# Side-chain changes in a minibinder for a putative gamma-glutamylcyclotransferase

The binder covers a patch of strands and loops on a putative gamma-glutamylcyclotransferase from Actinomycetota, where hydrophobic side chains lie beside charged residues and exposed backbone. Two helices of the 80-residue minibinder make the contacts. All structures and effects described here are computed, and binding has not been measured.

Target sequence: MPPTSSPSPRTTSPTSGRLAPVSADPAPLFVYGSLRFPEVLHVLIDRDPTRVPASALGWRVVTLPERVYPAVIPDPHTAAPGHLLTDLTPAEWDTLDAFEADIYTLDRLTLTDGGHGWAYTCTDTPELAHQAAWSPDVFAREHLTAYVERCAAWRKRYEQAR

Starting binder: SAIEEIEEQKEELFEELVKIYKQKRKVLRELRKAAAGGGDEDTQRELRRLYRMLEDQLAIIQDKILKLYKAKQALQEEDQ

Computed backbone of the complex, before any changes:
């Protein structure tokens, strides 16, 4: 999720390391949090990619302390709702990966229909098991407008530094 | 019951899944350190092999979990 509130520069290139497994075993990007919203995607990649509803089997979307965006954690009893971004170009993959915080790992998840999607996960933080369910409706109502502005500002800096 | 047995099996598989994710994160951290420090090629090659092995194990576990999910759905549809 976005480090837009952080002054942190892009000190490492996550595109060369974190995306290597995606190239080896291609599948759509599964989005469950702020990237579910076309407004956010539009400012990050300058278009509205194809979004297909999907659920990630055995995952739960939870709040993160002091952040408006969520994480997914393993949960044997639930499926995390979200969307597949099925038509991302390599440059768009690079942009979205650069946007995502270094705390996440990119994992290939199984969907409830048997398909697969790559998702940004944070599975080595057991404290997250106590966090409340993250609500996309609350996010849209209370945070989306300001979040889109932060994403646009991030994108402008990203393009200038390329 | 059959649904309770499915849930027990899912919980056991998820415990294994979590252990493998933790191992994978450790391997990724070691790969980043080896790449940043100019670590020897043999070490990097061994870590990449371990990462792939963990990915293969995850795929097997995820397939088992999917089959249990579908079996539960089938049982729940019979009760309707």
């Amino acid at each position: 999720m976005p480090p837009t509130s952080s002054p942190s520069p892009r000190t490492t290139s996550p595109t060369s390391g974190r995306l290597a497994p995606v190239s080896a075993d291609p599948a759509p990007l599964f989005v469950y949090g702020s990237l579910r919203f076309p407004e956010v995607l539009h400012v990050l990649i300058d278009r509205d990619p194809t979004r297909v509803p999907a659920s990630a089997l055995g995952w739960r979307v939870v709040t993160l302390p002091e952040r408006v965006y969520p994480a997914v954690i393993p949960d044997p009893h639930t499926a995390a709702p979200g969307h597949l971004l099925t038509d991302l170009t390599p440059a768009e993959w690079d942009t979205l990966d650069a946007f995502e915080a270094d705390i996440y790992t990119l994992d290939r998840l199984t969907l409830t229909d048997g398909g697969h999607g790559w998702a940004y996960t944070c599975t080595d933080t057991p404290e997250l098991a106590h966090q409340a369910a993250w609500s996309p409706d609350v996010f849209a109502r209370e945070h989306l407008t300001a979040y889109v502005e932060r994403c646009a500002a991030w994108r402008k800096r990203y393009e200038q530094a390329r | 019951s059959a649904i309770e047995e499915i849930e027990e099996q899912k919980e056991e598989l998820f415990e294994e899944l979590v252990k493998i994710y933790k191992q994978k994160r450790k391997v990724l951290r070691e790969l980043r350190k080896a790449a940043a420090g100019g670590g020897d090629e043999d070490t990097q090659r061994e870590l990449r092999r371990l990462y792939r092995m963990l990915e293969d194990q995850l795929a097997i576990i995820q397939d088992k979990i999917l089959k249990l999910y579908k079996a539960k759905q089938a049982l729940q549809e019979e009760d309707q």

Every change is made in the binder and compared with the working design, the best one so far.

## Design 1: Tyr51 and Leu66

Changing tyrosine 51 to phenylalanine and leucine 66 to isoleucine, both in helix 2, makes predicted affinity much lower. Phe51 still meets target Pro21, and Ile66 still meets target Leu57, Thr110 and Gly114. The binder shifts, however, and its Arg32 approaches the like-charged target Arg18. The retained contacts do not reveal which change is responsible.

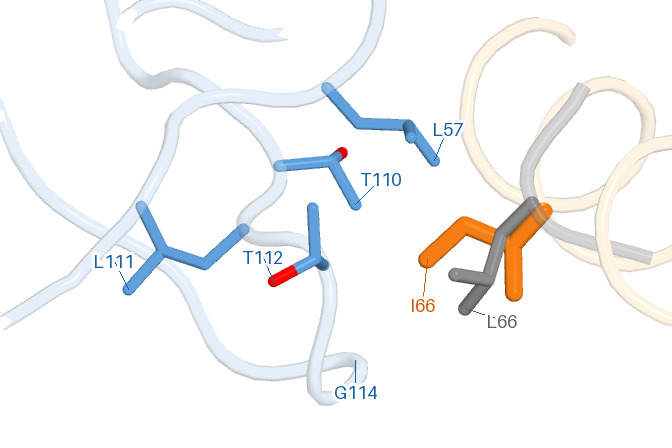
Leucine 66 to isoleucine near target Leu57, Thr110 and Gly114, with the old side chain gray, the new one orange and target residues blue. Throughout, dashed lines are the polar contacts of just the one model drawn; some don't hold up in repeat predictions, and the text doesn't count them.

## Design 2: Lys10 and Tyr69

Lysine 10 to glutamate with tyrosine 69 to serine is predicted to be very damaging. In helix 1, Lys10 donates a hydrogen bond to the backbone of target Pro76, which glutamate cannot do. In helix 2, the small serine keeps target Leu57 but no longer reaches Thr112. Either loss could matter.

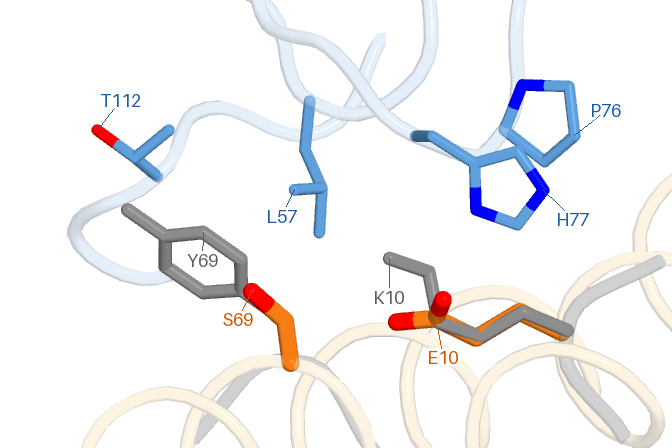
Lysine 10 to glutamate and tyrosine 69 to serine, with target Leu57, Pro76, His77 and Thr112.

## Design 3: Leu28

With leucine 28 to phenylalanine, predicted affinity increases. Leucine only grazes target Thr105, whereas the ring lies against both Thr105 and Arg18, probably filling spare room beside helix 1. Binder Gln62 also gains a hydrogen bond to the backbone of target Thr110, although binder Glu7 loses its bond to target His77. This becomes the working design.

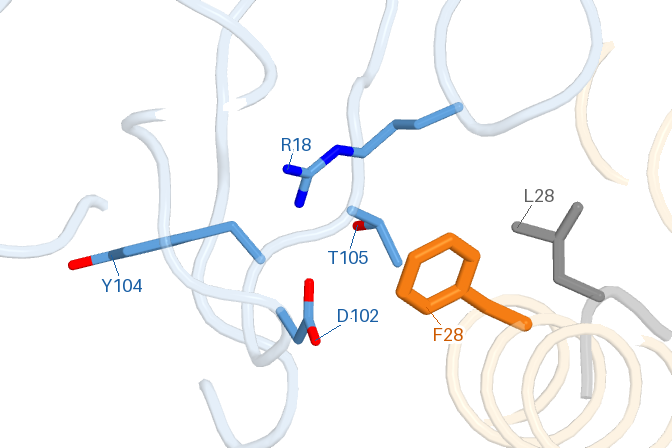
Leucine 28 to phenylalanine, with target Arg18 and Thr105.

## Design 4: Tyr21 and Ala35

Tyrosine 21 to leucine and alanine 35 to glutamate, both in helix 1, are together predicted to strengthen binding. Leucine keeps tyrosine's contact with target Trp59 and trades Asp107 for Pro74, a plausible match for a nonpolar side chain. Glu35 only brushes target Gly17, where alanine has no steady contact. Their contributions cannot be separated, and both are carried forward.

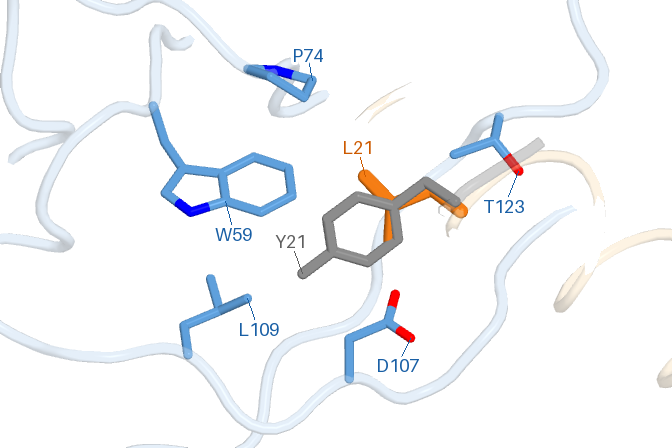
Tyrosine 21 to leucine, with target Trp59, Pro74 and Asp107.

## Design 5: Arg25 and Ile65

Arginine 25 to histidine plus isoleucine 65 to valine leaves predicted binding essentially unchanged. In helix 1, Arg25 forms a salt bridge with target Asp124 and hydrogen bonds to the Ile103 and Tyr104 backbone. Histidine bonds instead to target Asp107, Thr121 and the Cys122 backbone, which may compensate. Valine preserves the contact with target Leu57. Neither change is kept.

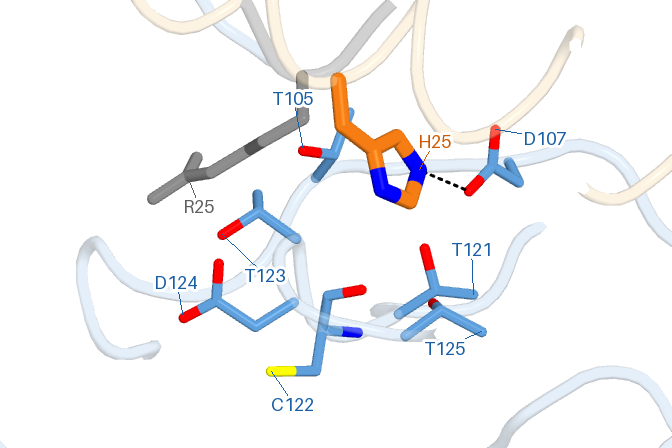
Arginine 25 to histidine, with target Asp107, Thr121, Cys122 and Asp124.

## Design 6: Arg32 and Gln62

Arginine 32 to methionine and glutamine 62 to tyrosine are predicted to be tolerated together. Methionine gives up a salt bridge to target Asp102 and rests against Gly17 and Arg18. Tyrosine replaces glutamine's hydrogen bonds to the backbone of target Arg108 and Thr110 with one to Trp59, while staying against Leu109 and Thr110. These exchanges may balance, and the working design stands.

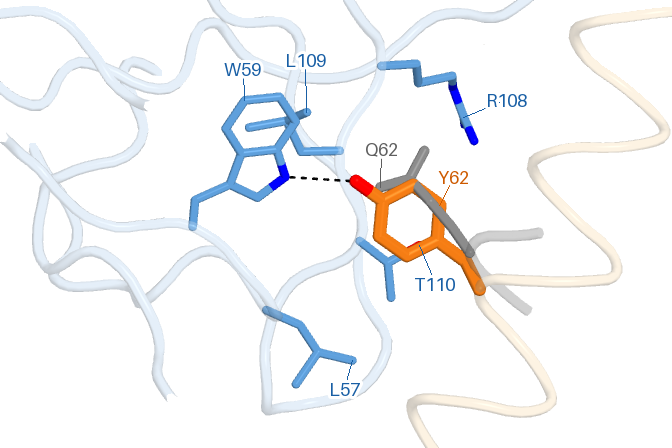
Glutamine 62 to tyrosine, with target Trp59, Arg108, Leu109 and Thr110.

## Design 7: Glu7

Predicted affinity holds steady with glutamate 7 to aspartate. In the working design, this residue near the start of helix 1 hardly reaches target His77, so the shorter aspartate has little to lose. The change is not adopted.

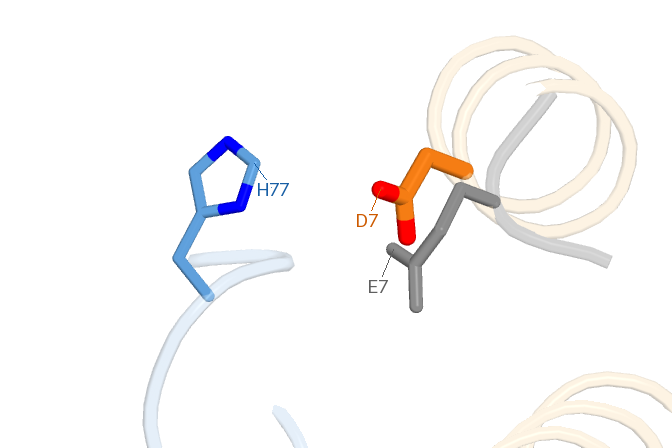
Glutamate 7 to aspartate, with target His77.

## Design 8: Ala59 and Gln62

Alanine 59 to isoleucine with glutamine 62 to tyrosine sharply reduces predicted binding. Ile59 adds a contact with target Arg108 and Tyr62 makes the same contacts as in design 6, but binder Leu66 loses target Leu57. Since Tyr62 is tolerated in that earlier pairing, the extra bulk at 59, alone or with tyrosine, may unseat helix 2.

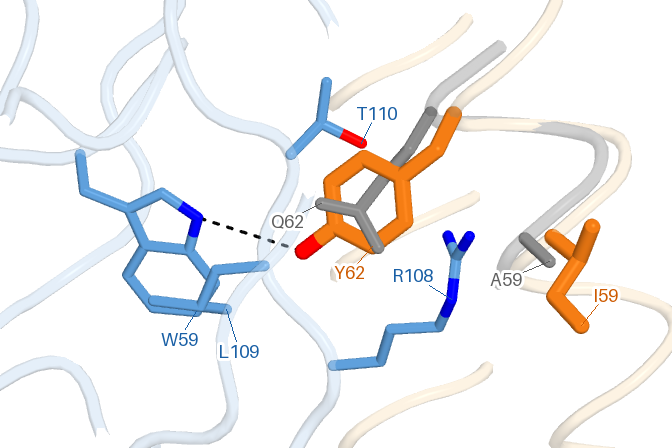
Alanine 59 to isoleucine and glutamine 62 to tyrosine, with target Trp59 and Arg108 to Thr110.

## Design 9: Tyr51 and Gln62

Predicted affinity decreases with tyrosine 51 to serine and glutamine 62 to leucine. Serine drops contacts that are already marginal. Leucine touches target Arg108, but its side chain cannot replace glutamine's hydrogen bonds, and binder Leu66 again leaves target Leu57. The contacts point toward position 62, without isolating it.

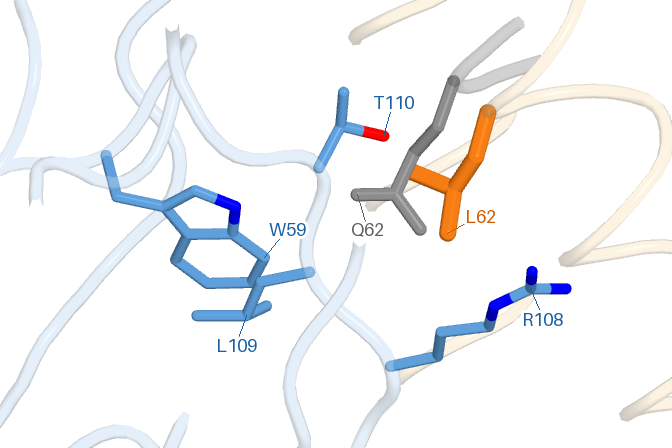
Glutamine 62 to leucine, with target Arg108, Leu109 and Thr110.

## Design 10: Phe14 and Leu21

Phenylalanine 14 to tyrosine and leucine 21 to glutamine are predicted to weaken binding greatly. Tyr14 stays against target Gly58, Pro74 and Pro76 and gains a hydrogen bond to the Leu57 backbone, but loses Asp75. Gln21 trades target Pro74 for Asp107. On helix 2, Leu66 loses target Leu57 and Gln62 its bond to target Thr110. The new polar groups may disturb how both helices sit.

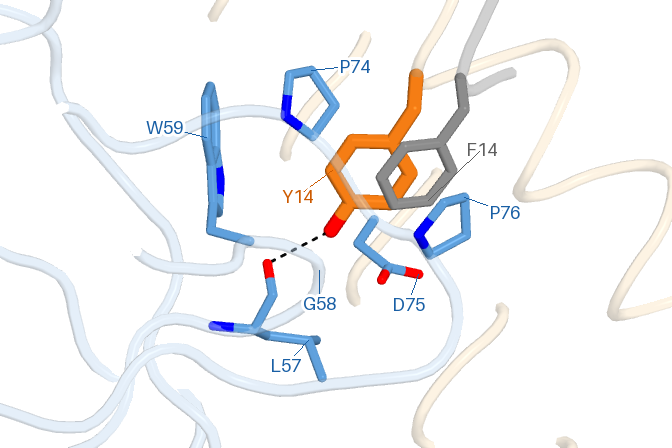
Phenylalanine 14 to tyrosine, with target Leu57, Gly58 and Pro74 to Pro76.

## Design 11: Phe28 and Glu55

For phenylalanine 28 to tyrosine with glutamate 55 to aspartate, predicted binding is about the same. Tyrosine keeps a ring against target Arg18 and Thr105, apparently with room for the hydroxyl. In helix 2, Asp55 leaves target Pro21 and sits near the like-charged Asp107, while binder Tyr51 picks up Pro21. The working design stays as it is.

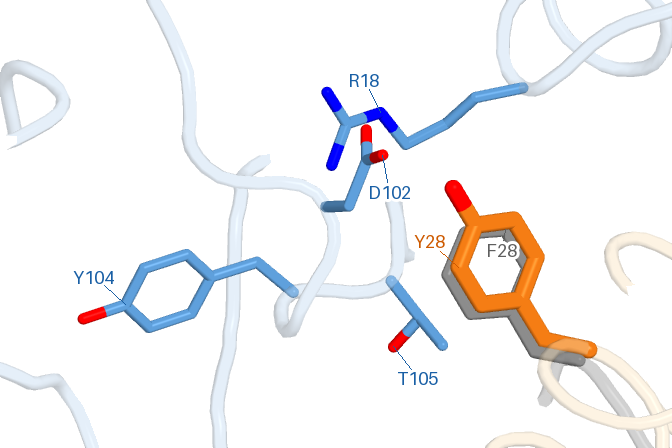
Phenylalanine 28 to tyrosine, with target Arg18 and Thr105.

## Design 12: Arg25

On its own, arginine 25 to histidine is predicted to be tolerated. Histidine again exchanges arginine's polar contacts for hydrogen bonds to target Asp107 and Thr121, and lies against Thr105 and Thr123. The salt bridge therefore seems replaceable when other bonds form. With no gain, Arg25 stays.

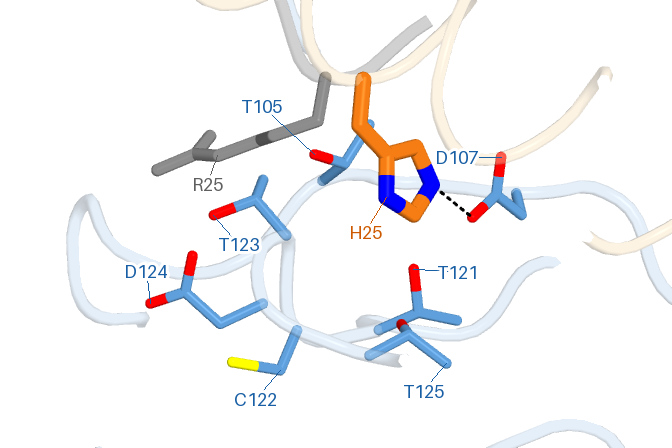
Arginine 25 to histidine, with target Thr105, Asp107, Thr121 and Thr123.

## Design 13: Arg25 and Glu55

Predicted affinity is lower with arginine 25 to glutamate and glutamate 55 to leucine. Glu25 hydrogen bonds to target Thr123, but puts negative charge beside Asp124, arginine's salt-bridge partner. Leu55 retains the contact with target Pro21. Repulsion is a plausible cause, though the changes come as a pair.

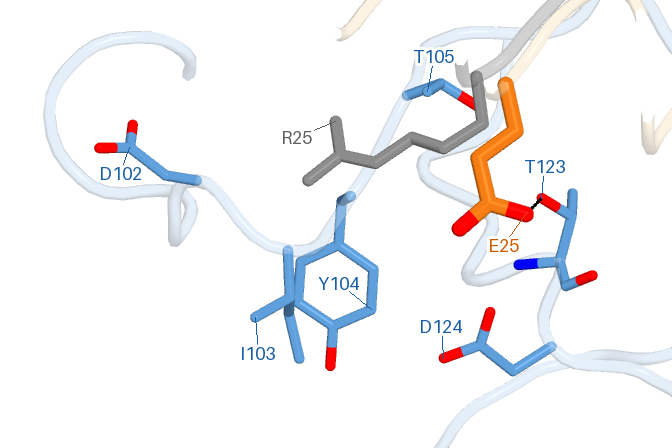
Arginine 25 to glutamate, with target Thr123 and Asp124.

## Design 14: Glu7 and Gln62

Glutamate 7 to serine with glutamine 62 to serine is predicted to be damaging. Ser7 has no steady contact, like the tolerated Asp7, so position 62 is the likelier cause. Serine there appears too short to bond to the backbone of target Arg108 and Thr110, and binder Leu66 loses target Leu57.

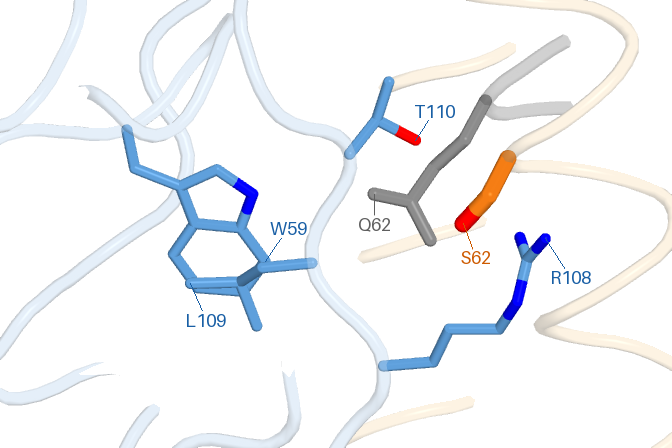
Glutamine 62 to serine, with target Arg108, Leu109 and Thr110.

## Design 15: Arg25 and Gln62

With arginine 25 to serine and glutamine 62 to isoleucine, predicted affinity is far lower. Ser25 only skims target Thr105 and Thr123, and Ile62 only skims target Arg108 and Thr110. Neither replaces the lost hydrogen bonds, so both helices probably lose support. Binder Leu66 also parts from target Leu57 and Gly114.

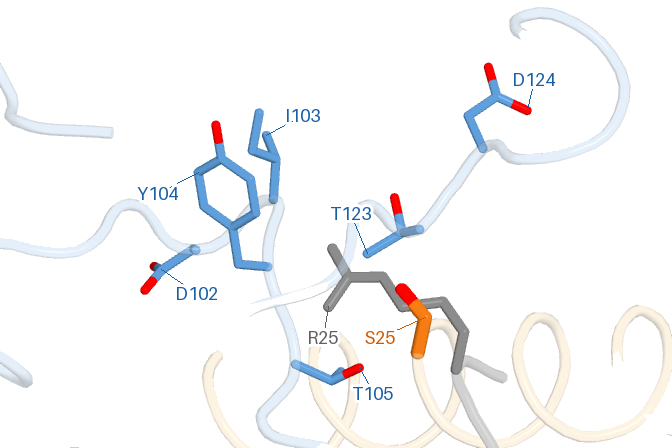
Arginine 25 to serine, with target Ile103, Tyr104, Thr105, Thr123 and Asp124.

## Design 16: Glu35

Glutamate 35 to aspartate makes no real difference to predicted binding. A faint contact with target Gly17 gives way to an equally faint one with Pro14, suggesting that side-chain length matters little at this edge of the interface. Glu35 is retained.

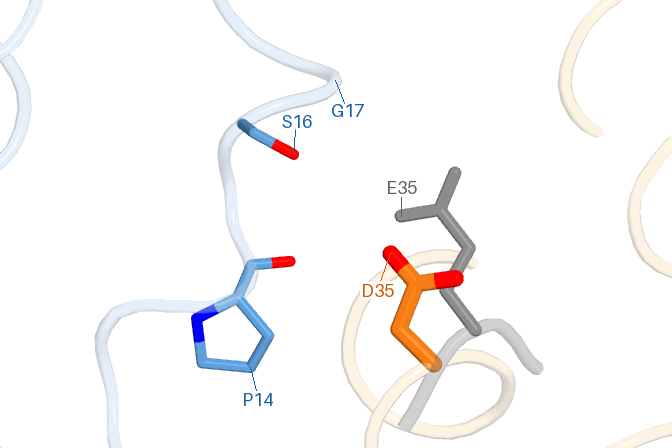
Glutamate 35 to aspartate, with target Pro14 and Gly17.

## What this target wants from a binder

The best overall is design 4, which combines leucine 28 to phenylalanine, tyrosine 21 to leucine and alanine 35 to glutamate. Its predicted affinity is much higher than that of the starting binder, and its interface is modelled with confidence.

Final binder: SAIEEIEEQKEELFEELVKILKQKRKVFRELRKAEAGGGDEDTQRELRRLYRMLEDQLAIIQDKILKLYKAKQALQEEDQ

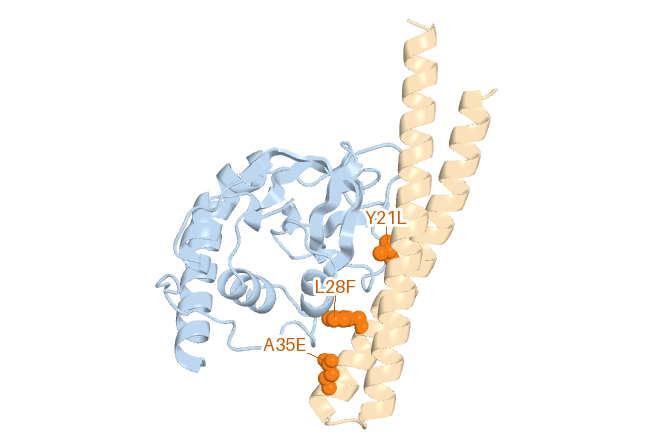
The final complex, with the target pale blue, the binder pale orange and side chains that differ from the start as orange spheres.

On helix 1, the predictions favor an aromatic ring at 28 against target Arg18 and Thr105, the only gain traced to a single change. They also favor nonpolar Phe14 and Leu21 around target Pro74, with Leu21 reaching Trp59. Position 25 suits arginine or histidine, each with its own hydrogen bonds. The final model also has binder Lys10 bonded to the backbone of target Pro76, and salt bridges from binder Lys24, Arg29 and Arg32 to target Asp107, Asp124 and Asp102, respectively.

On helix 2, the predictions favor a long hydrogen-bonding side chain at 62, such as glutamine, with Ile65, Leu66 and Tyr69 covering target Leu57. Every design that loses the contact between binder Leu66 and target Leu57 has lower predicted affinity.

The choices to avoid come from paired changes, so they are less certain: glutamate at 10, glutamate or serine at 25, added bulk at 59, serine or an aliphatic side chain at 62, isoleucine at 66, serine at 69, and added polarity at 14 and 21 together.